# Side-chain changes in a minibinder against a Roseobacter GAF domain

The binder covers a patch of a GAF domain-containing protein from Roseobacter, where a short strand and its flanking loops lie beside a helix. The surface mixes exposed hydrophobic side chains, charged groups and accessible backbone. All structures and outcomes here are computed, and none is an experimental measurement.

Target sequence: MEKDNGIYSLDALAEWLNGEIGDCSVLITQTQADRQLNLASSGVPLPKALRLEMPIRYSICQHVKAMDFPLVVDNALTHPLLRDNDAVTELGIAAYAGAPTHYGNLQPFGAVCVLKRSIHRWQASEISLILRAASFADRVFASTGNHSPRS

Starting binder: NKTFREIKKLPKEFRNKVKSLKKKGKEYLVDKVKKESKKKLREIFKKAPELGEEDFDYPWDNMSRVADAL

A model of the two together, with the target as the first chain:
């Protein structure tokens, strides 16, 4: 990642966020009605079948998109929105923090999220990094003319 | 992002109300302020996944954590 020139791609953004937080997985996603697309990732030990996209039952980002507001969960095993999510029950995700991303006229699109396989108390500094990463993603989506699969 | 802006204002309103009650020696009313803030959160999250009353504290805690990080 180029510190002096900023971040110019979703892949570089994911790598940057992973480096700043450490010991985590990062996904930058687009959430659709029946699936989640994983547009960029860093440090994500996903089965090959789930690396580029996953059925909606694995998506935590769907809640971030629907709320158009960040979701910060220290313990996904007990959280009422997440405890029955397949990413938690099948993939071992135990902590999640994510912020919504947008395209076009600021329509919710997906999320930038950070995941851990252990329960984690998200610090304000970590949440701030995630919020800033989502803002960068919005600018990336704006600069590419909003070429999502449904445009 | 109208919903995001409205949610960002609630922690400040909450903190200000709690400070005012503490200044007036009315800390026993702080729980009432928390209940009113939960009602406001439910209005904002009308389209969010359905939440029961026992689940409501997660949206409030969530909003508060985000506001502290801004």
């Amino acid at each position: 990642m180029e510190k002096d020139n900023g971040i110019y791609s979703l892949d570089a953004l994911a790598e940057w966020l992973n480096g700043e937080i450490g010991d985590c997985s990062v996904l930058i996603t687009q959430t659709q009605a029946d699936r989640q697309l994983n547009l960029a990732s860093s440090g994500v030990p996903l089965p090959k079948a789930l690396r580029l996209e996953m059925p909606i039952r694995y998506s935590i980002c769907q809640h971030v998109k629907a709320m158009d507001f960040p979701l910060v969960v220290d313990n996904a095993l007990t959280h009422p929105l997440l405890r029955d999510n397949d990413a938690v029950t099948e993939l071992g995700i135990a902590a999640y923090a994510g912020a919504p991303t947008h395209y076009g006229n600021l329509q919710p699109f997906g999320a930038v999220c950070v995941l851990k396989r252990s329960i984690h108390r998200w610090q304000a500094s970590e949440i701030s990094l995630i919020l800033r990463a989502a803002s960068f993603a919005d600018r990336v989506f704006a600069s590419t003319g909003n070429h999502s699969p449904r445009s | 992002n109208k919903t995001f802006r409205e949610i960002k204002k609630l922690p400040k309103e909450f903190r200000n109300k709690v400070k005012s009650l503490k200044k007036k020696g009315k800390e026993y009313l702080v729980d009432k302020v928390k209940k009113e803030s939960k009602k406001k959160l439910r209005e904002i999250f009308k389209k969010a996944p359905e939440l029961g009353e026992e689940d409501f504290d997660y949206p409030w805690d969530n909003m508060s954590r985000v506001a502290d990080a801004l």

The 70-residue binder initially engages through helix 3. Its D55 and Y58 rest on the target loop around P80, N62 and R65 make polar contacts, M63 and V66 cover target F69, and A69 and L70 meet the target helix. Each variant is built on and compared with the reference, the best design up to that point.

## R65H

Binder R65, in helix 3, forms a salt bridge with target D74 and a hydrogen bond to the W122 backbone, while lying against the like-charged R121. With R65H in place, predicted binding falls, and the starting design remains the reference. The variant cannot be placed reliably on the target. Histidine, shorter and mostly neutral, probably cannot reproduce arginine's polar contacts.

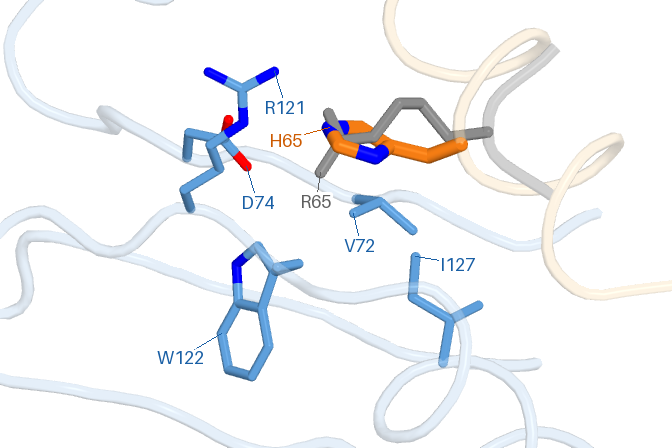
R65H near target D74, R121 and W122, with the old side chain gray, the new one orange and target residues blue. Here and below, any dashes link polar atoms that lie close in one sampled model; the description keeps to bonds found in a majority of the models.

## N1Q and V66S

Binder N1 has no persistent target contact, whereas V66, in helix 3, rests on target F69 and P70. Under N1Q and V66S, predicted binding is much worse, and both are discarded. No dependable binding geometry emerges. A small polar serine plausibly suits these nonpolar rings poorly, although the two changes are not tested separately.

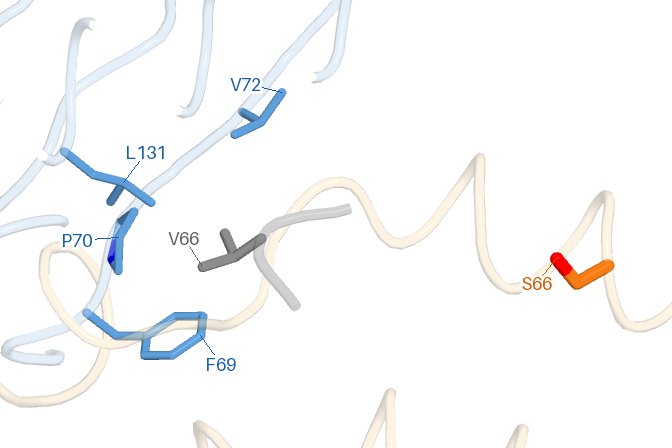
V66S near target F69 and P70, with the variant superimposed on the earlier design's pose.

## L70V

The binder's terminal L70 contacts target L131. L70V leaves computed target engagement comparable to the reference, and leucine is retained. Valine only grazes L131, and the binder adopts a different pose. Close contact here may therefore be dispensable.

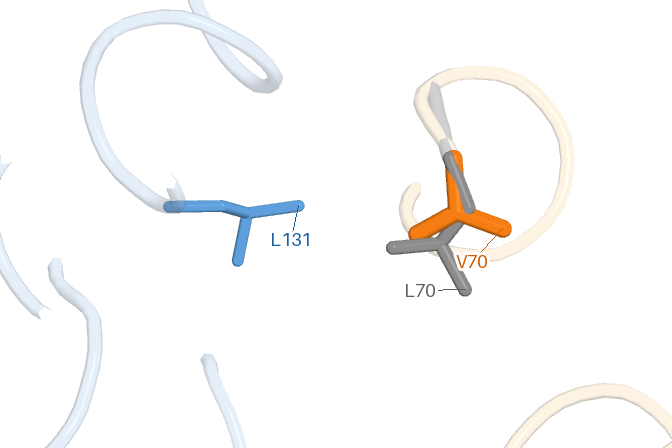
L70V beside target L131.

## K23A and E53Q

Neither binder K23, in helix 1, nor E53, in helix 3, touches the target consistently. With K23A and E53Q in place, predicted binding rises sharply, and this variant becomes the reference.

The new residues also lack steady contacts, but the pose shifts. Binder P11 now meets target F69, and K12 lies against target D68 and forms a salt bridge with it, while L70 largely withdraws from L131. Removing the charges may indirectly help helix 1 engage, but the contacts do not reveal how, or which change matters.

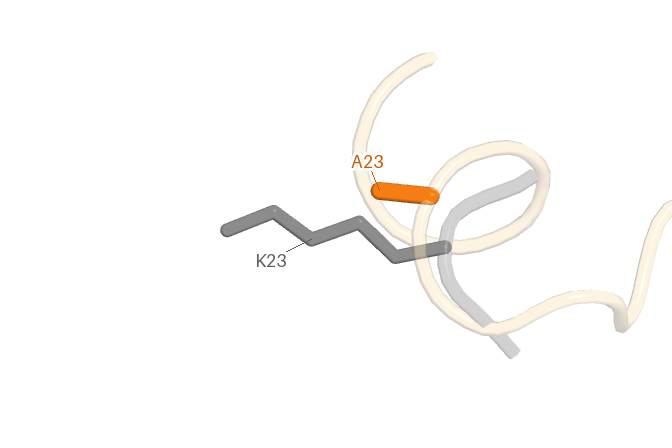
K23A with the old binder superimposed on the new pose and no target residue near enough to draw.

## A69V

Binder A69, at the end of helix 3, sits against target A124, I127 and S128, and its backbone hydrogen-bonds to S128. Under A69V, predicted binding is worse, so alanine stays. Valine keeps A124 and I127 but loses S128, suggesting that extra bulk prevents a close approach. New contacts from binder K8, F14 and R15 to target A66, F69 and D68, respectively, evidently do not compensate.

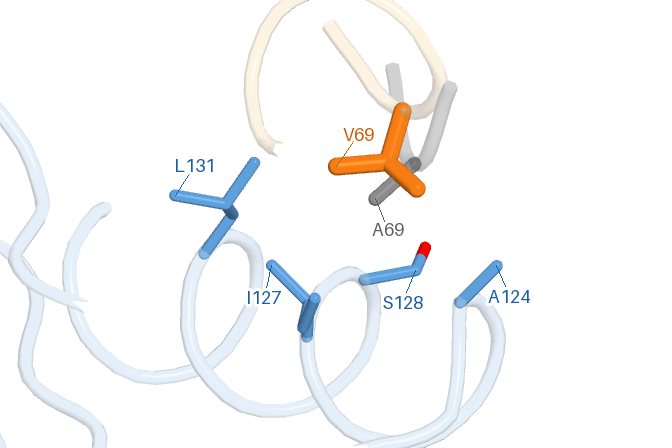
A69V beside target A124, I127 and S128.

## R65L

In the reference, binder R65 still bonds to target D74 and the W122 backbone. R65L greatly reduces computed engagement and is dropped. Leucine finds target V72 and I127 but can make neither polar bond. Binder Y58 trades target P80 for L71, and the K12–D68 salt bridge and A69–S128 contact disappear. Arginine probably sets the binder's position in a way that hydrophobic contact cannot.

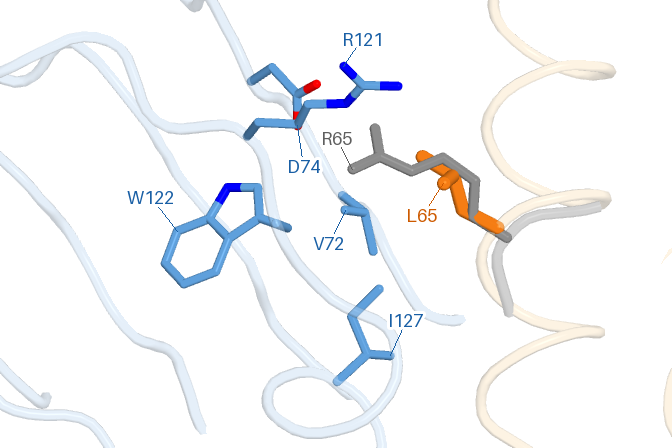
R65L among target V72, D74, W122 and I127.

## Y58F

Binder Y58, in helix 3, lies against target H79 and P80. With Y58F in place, predicted binding falls steeply, and tyrosine is kept. Phenylalanine retains both partners and adds L81, but binder K12 fits less closely against D68 and A69 loses its hydrogen bond to S128. The missing hydroxyl has no identified bonding partner, so the local contacts do not explain so large a decline.

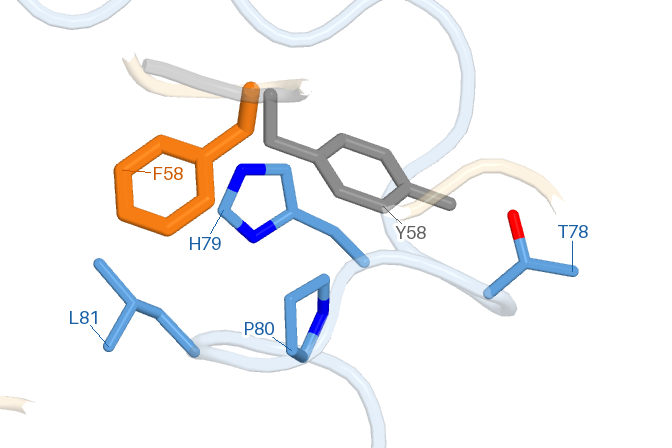
Y58F beside target H79, P80 and L81.

## Y58Q and V66I

Binder Y58 covers target H79 and P80, and V66 covers F69 and P70. Under Y58Q and V66I, predicted binding is far worse, and neither is adopted. Glutamine reaches only P80, while isoleucine keeps valine's partners. Losing tyrosine's broad ring or crowding position 66 could be responsible; the pair does not distinguish them.

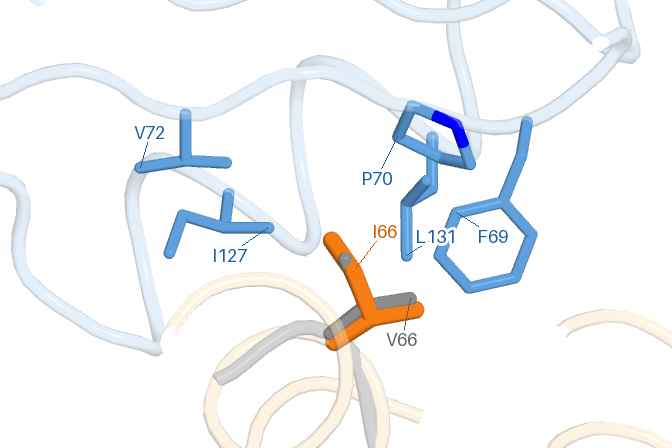
V66I near target F69, P70 and V72.

## K12G

Binder K12, in helix 1, rests against target D68 and pairs with its charge. K12G leaves computed engagement far below the reference and is set aside. Glycine has no lasting target contact, and although binder Y58 gains L81, the A69–S128 hydrogen bond is lost. Removing the salt bridge is a likely cost, and glycine may also loosen the helix.

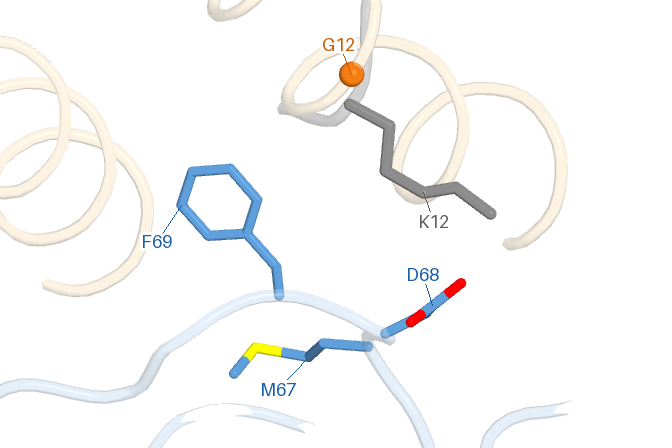
K12G near target M67, D68 and F69.

## N62F and R65V

Binder N62, in helix 3, hydrogen-bonds to the backbone of target P70 and V72 and touches L71, while R65 holds D74 and W122. With N62F and R65V in place, predicted binding drops markedly, and both are discarded. The binder's placement becomes uncertain. Neither new side chain can hydrogen-bond, which probably leaves the target's polar groups unsatisfied, though the share due to N62F is unknown.

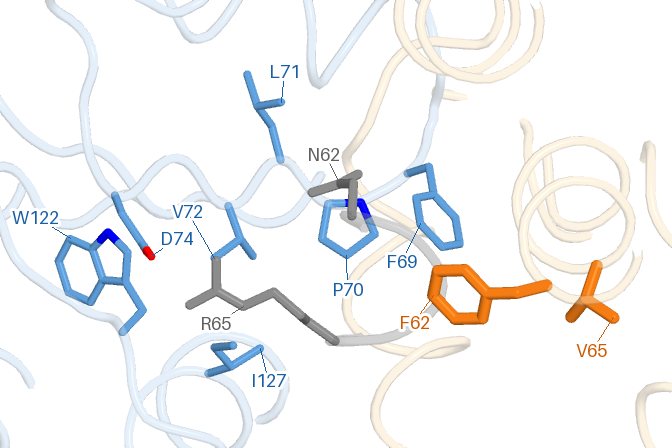
N62F and R65V near target P70, V72, D74 and W122, with the variant overlaid on the earlier design's pose.

## R15K and L70D

Binder R15, in helix 1, leans on target F69, and L70 only brushes L131. Under R15K and L70D, predicted binding is much worse, and the reference stands. No reliable complex is obtained. Lysine lacks arginine's flat guanidinium group, and aspartate brings charge toward a hydrophobic residue, so either could contribute.

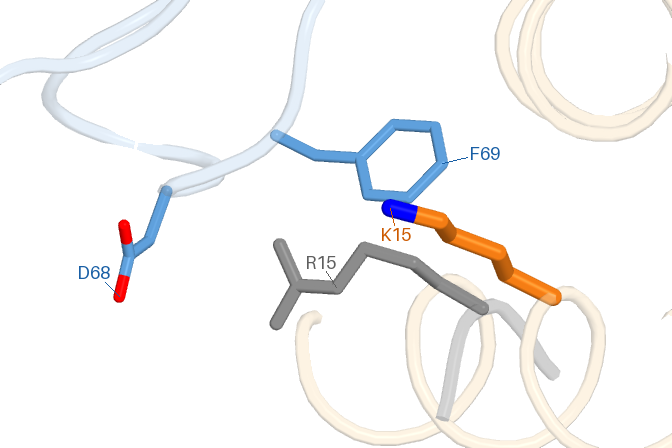
R15K near target D68 and F69.

## R65E

This change reverses the charge of binder R65, the partner of target D74 and the W122 backbone. R65E strongly reduces computed engagement and is not retained. The variant has no well-defined position on the target. Glutamate would be expected to repel D74 and cannot donate a hydrogen bond to the backbone.

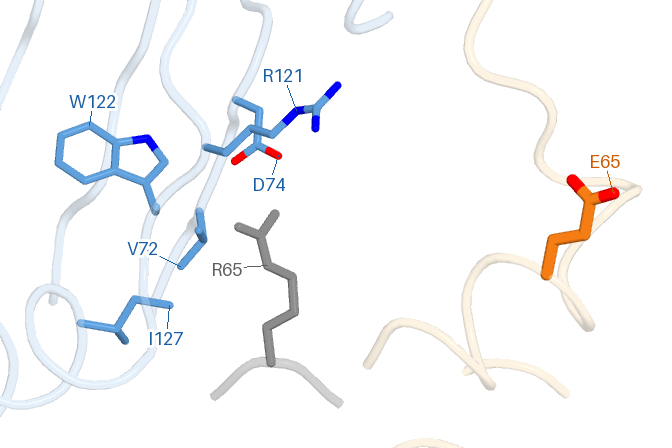
R65E near target D74, R121 and W122, with the variant superimposed on the earlier design's pose.

## K12Y

Binder K12, the salt-bridge partner of target D68, is replaced by an aromatic residue. With K12Y in place, predicted binding falls sharply, so lysine remains. Tyrosine makes no sustained target contact. Since large and small replacements both fare poorly, lysine's charge probably matters more than its size in this reference.

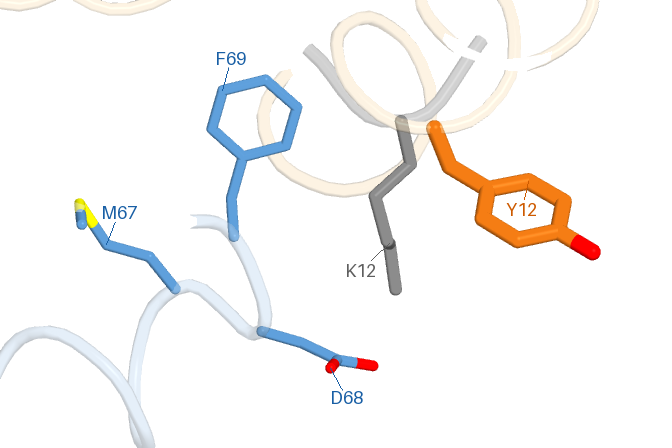
K12Y near target M67, D68 and F69.

## P11L

Binder P11, in helix 1, touches target F69. Under P11L, predicted binding is far better, and the variant becomes the reference.

Leucine contacts both M67 and F69. Binder I7 also gains M67, F14 gains F69, and R15 hydrogen-bonds to the D68 backbone. Leucine probably covers this hydrophobic patch more fully, and replacing proline may regularize the helix. K12 loses its contacts with D68, so that salt bridge appears dispensable in the new arrangement.

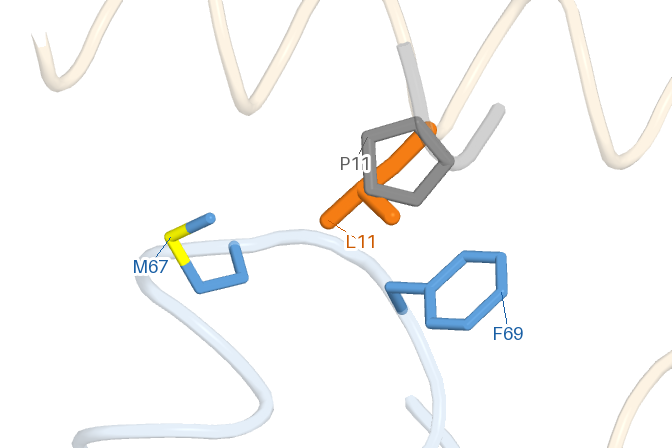
P11L beside target M67 and F69.

## V66A and A69R

Binder V66 rests on target F69 and P70, while A69 touches A124 and I127 and hydrogen-bonds through its backbone to S128. Together, V66A and A69R greatly reduce computed engagement, and neither is kept. Alanine retains valine's partners and arginine still meets A124 and I127, but the S128 bond and binder I7's contact with M67 are lost. Excess bulk at position 69 would be consistent with A69V, although the smaller residue at 66 may also contribute.

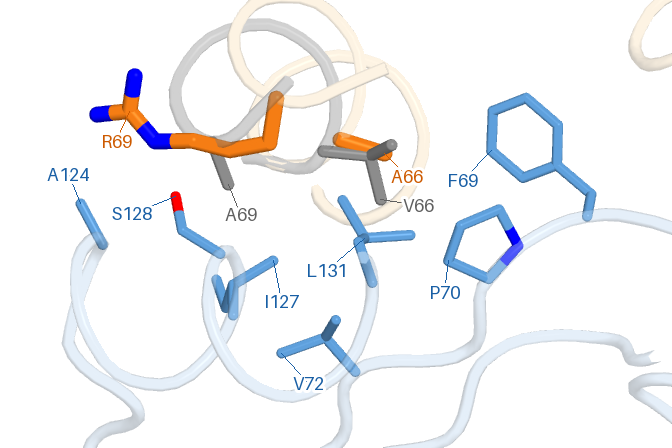
V66A and A69R among target F69, P70, A124, I127 and S128.

## F4I and R65F

Binder F4, in helix 1, lies on target A66 and M67, and R65 maintains its bonds to D74 and W122. With F4I and R65F in place, predicted binding falls steeply, and the reference is unchanged. The variant cannot be positioned with confidence. Earlier replacements of R65 suggest that losing arginine could suffice, leaving the effect of F4I unresolved.

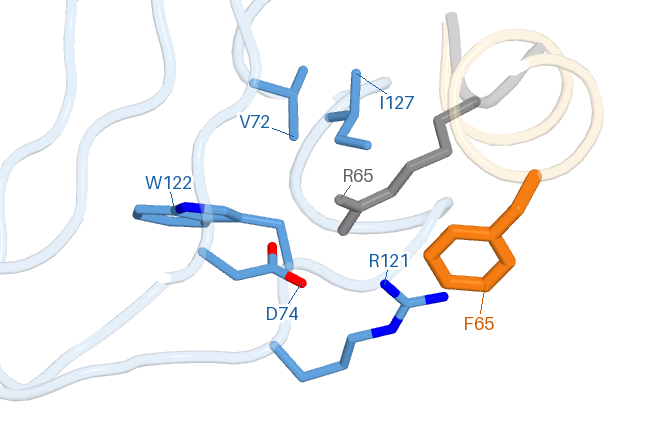
R65F near target D74, R121 and W122, with the variant overlaid on the earlier design's pose.

## The final design

The best design carries P11L, K23A and E53Q. Its interface is modelled with confidence, and its predicted binding is far better than that of the starting design.

Final binder: NKTFREIKKLLKEFRNKVKSLKAKGKEYLVDKVKKESKKKLREIFKKAPELGQEDFDYPWDNMSRVADAL

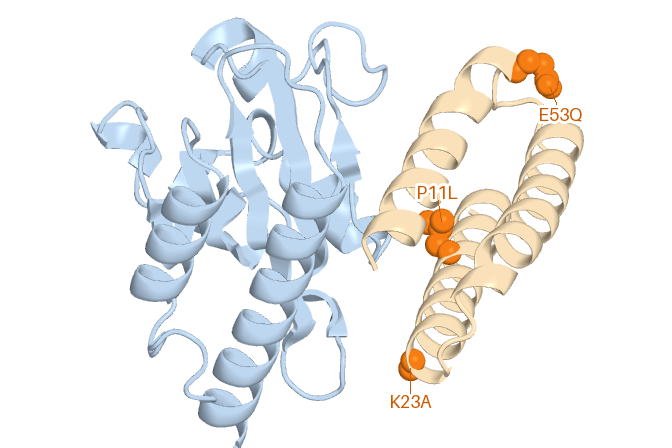
The final complex, with the target pale blue, the binder pale orange and side chains that differ from the start as orange spheres.

## What the target wants from a binder

The predictions favor hydrophobic coverage of target M67 and F69 from two helices. Helix 1 supplies F4, I7, L11 and F14, with leucine clearly preferred to proline at 11, while K8 and R15 hydrogen-bond to the backbone of target A66 and D68. Helix 3 adds M63 and V66. Valine is the best-supported choice at 66, although its alternatives appear only in paired changes.

Polar anchors complete the site. Binder position 65 favors arginine, which reaches both target D74 and the W122 backbone; every variant lacking it fares worse. N62 bonds to the P70 and V72 backbone, though its contribution is not isolated. At the edges, the predictions prefer tyrosine at 58 against target H79 and P80, and a small alanine at 69 against the target helix. Position 70, beside target L131, tolerates valine in the starting design.

The changes to avoid are replacing R65, enlarging A69 and substituting Y58, even with phenylalanine. K12 is best retained, although its replacements are tested only before P11L. Residues outside the interface also deserve attention, since K23A and E53Q together improve predicted binding without steady target contacts of their own.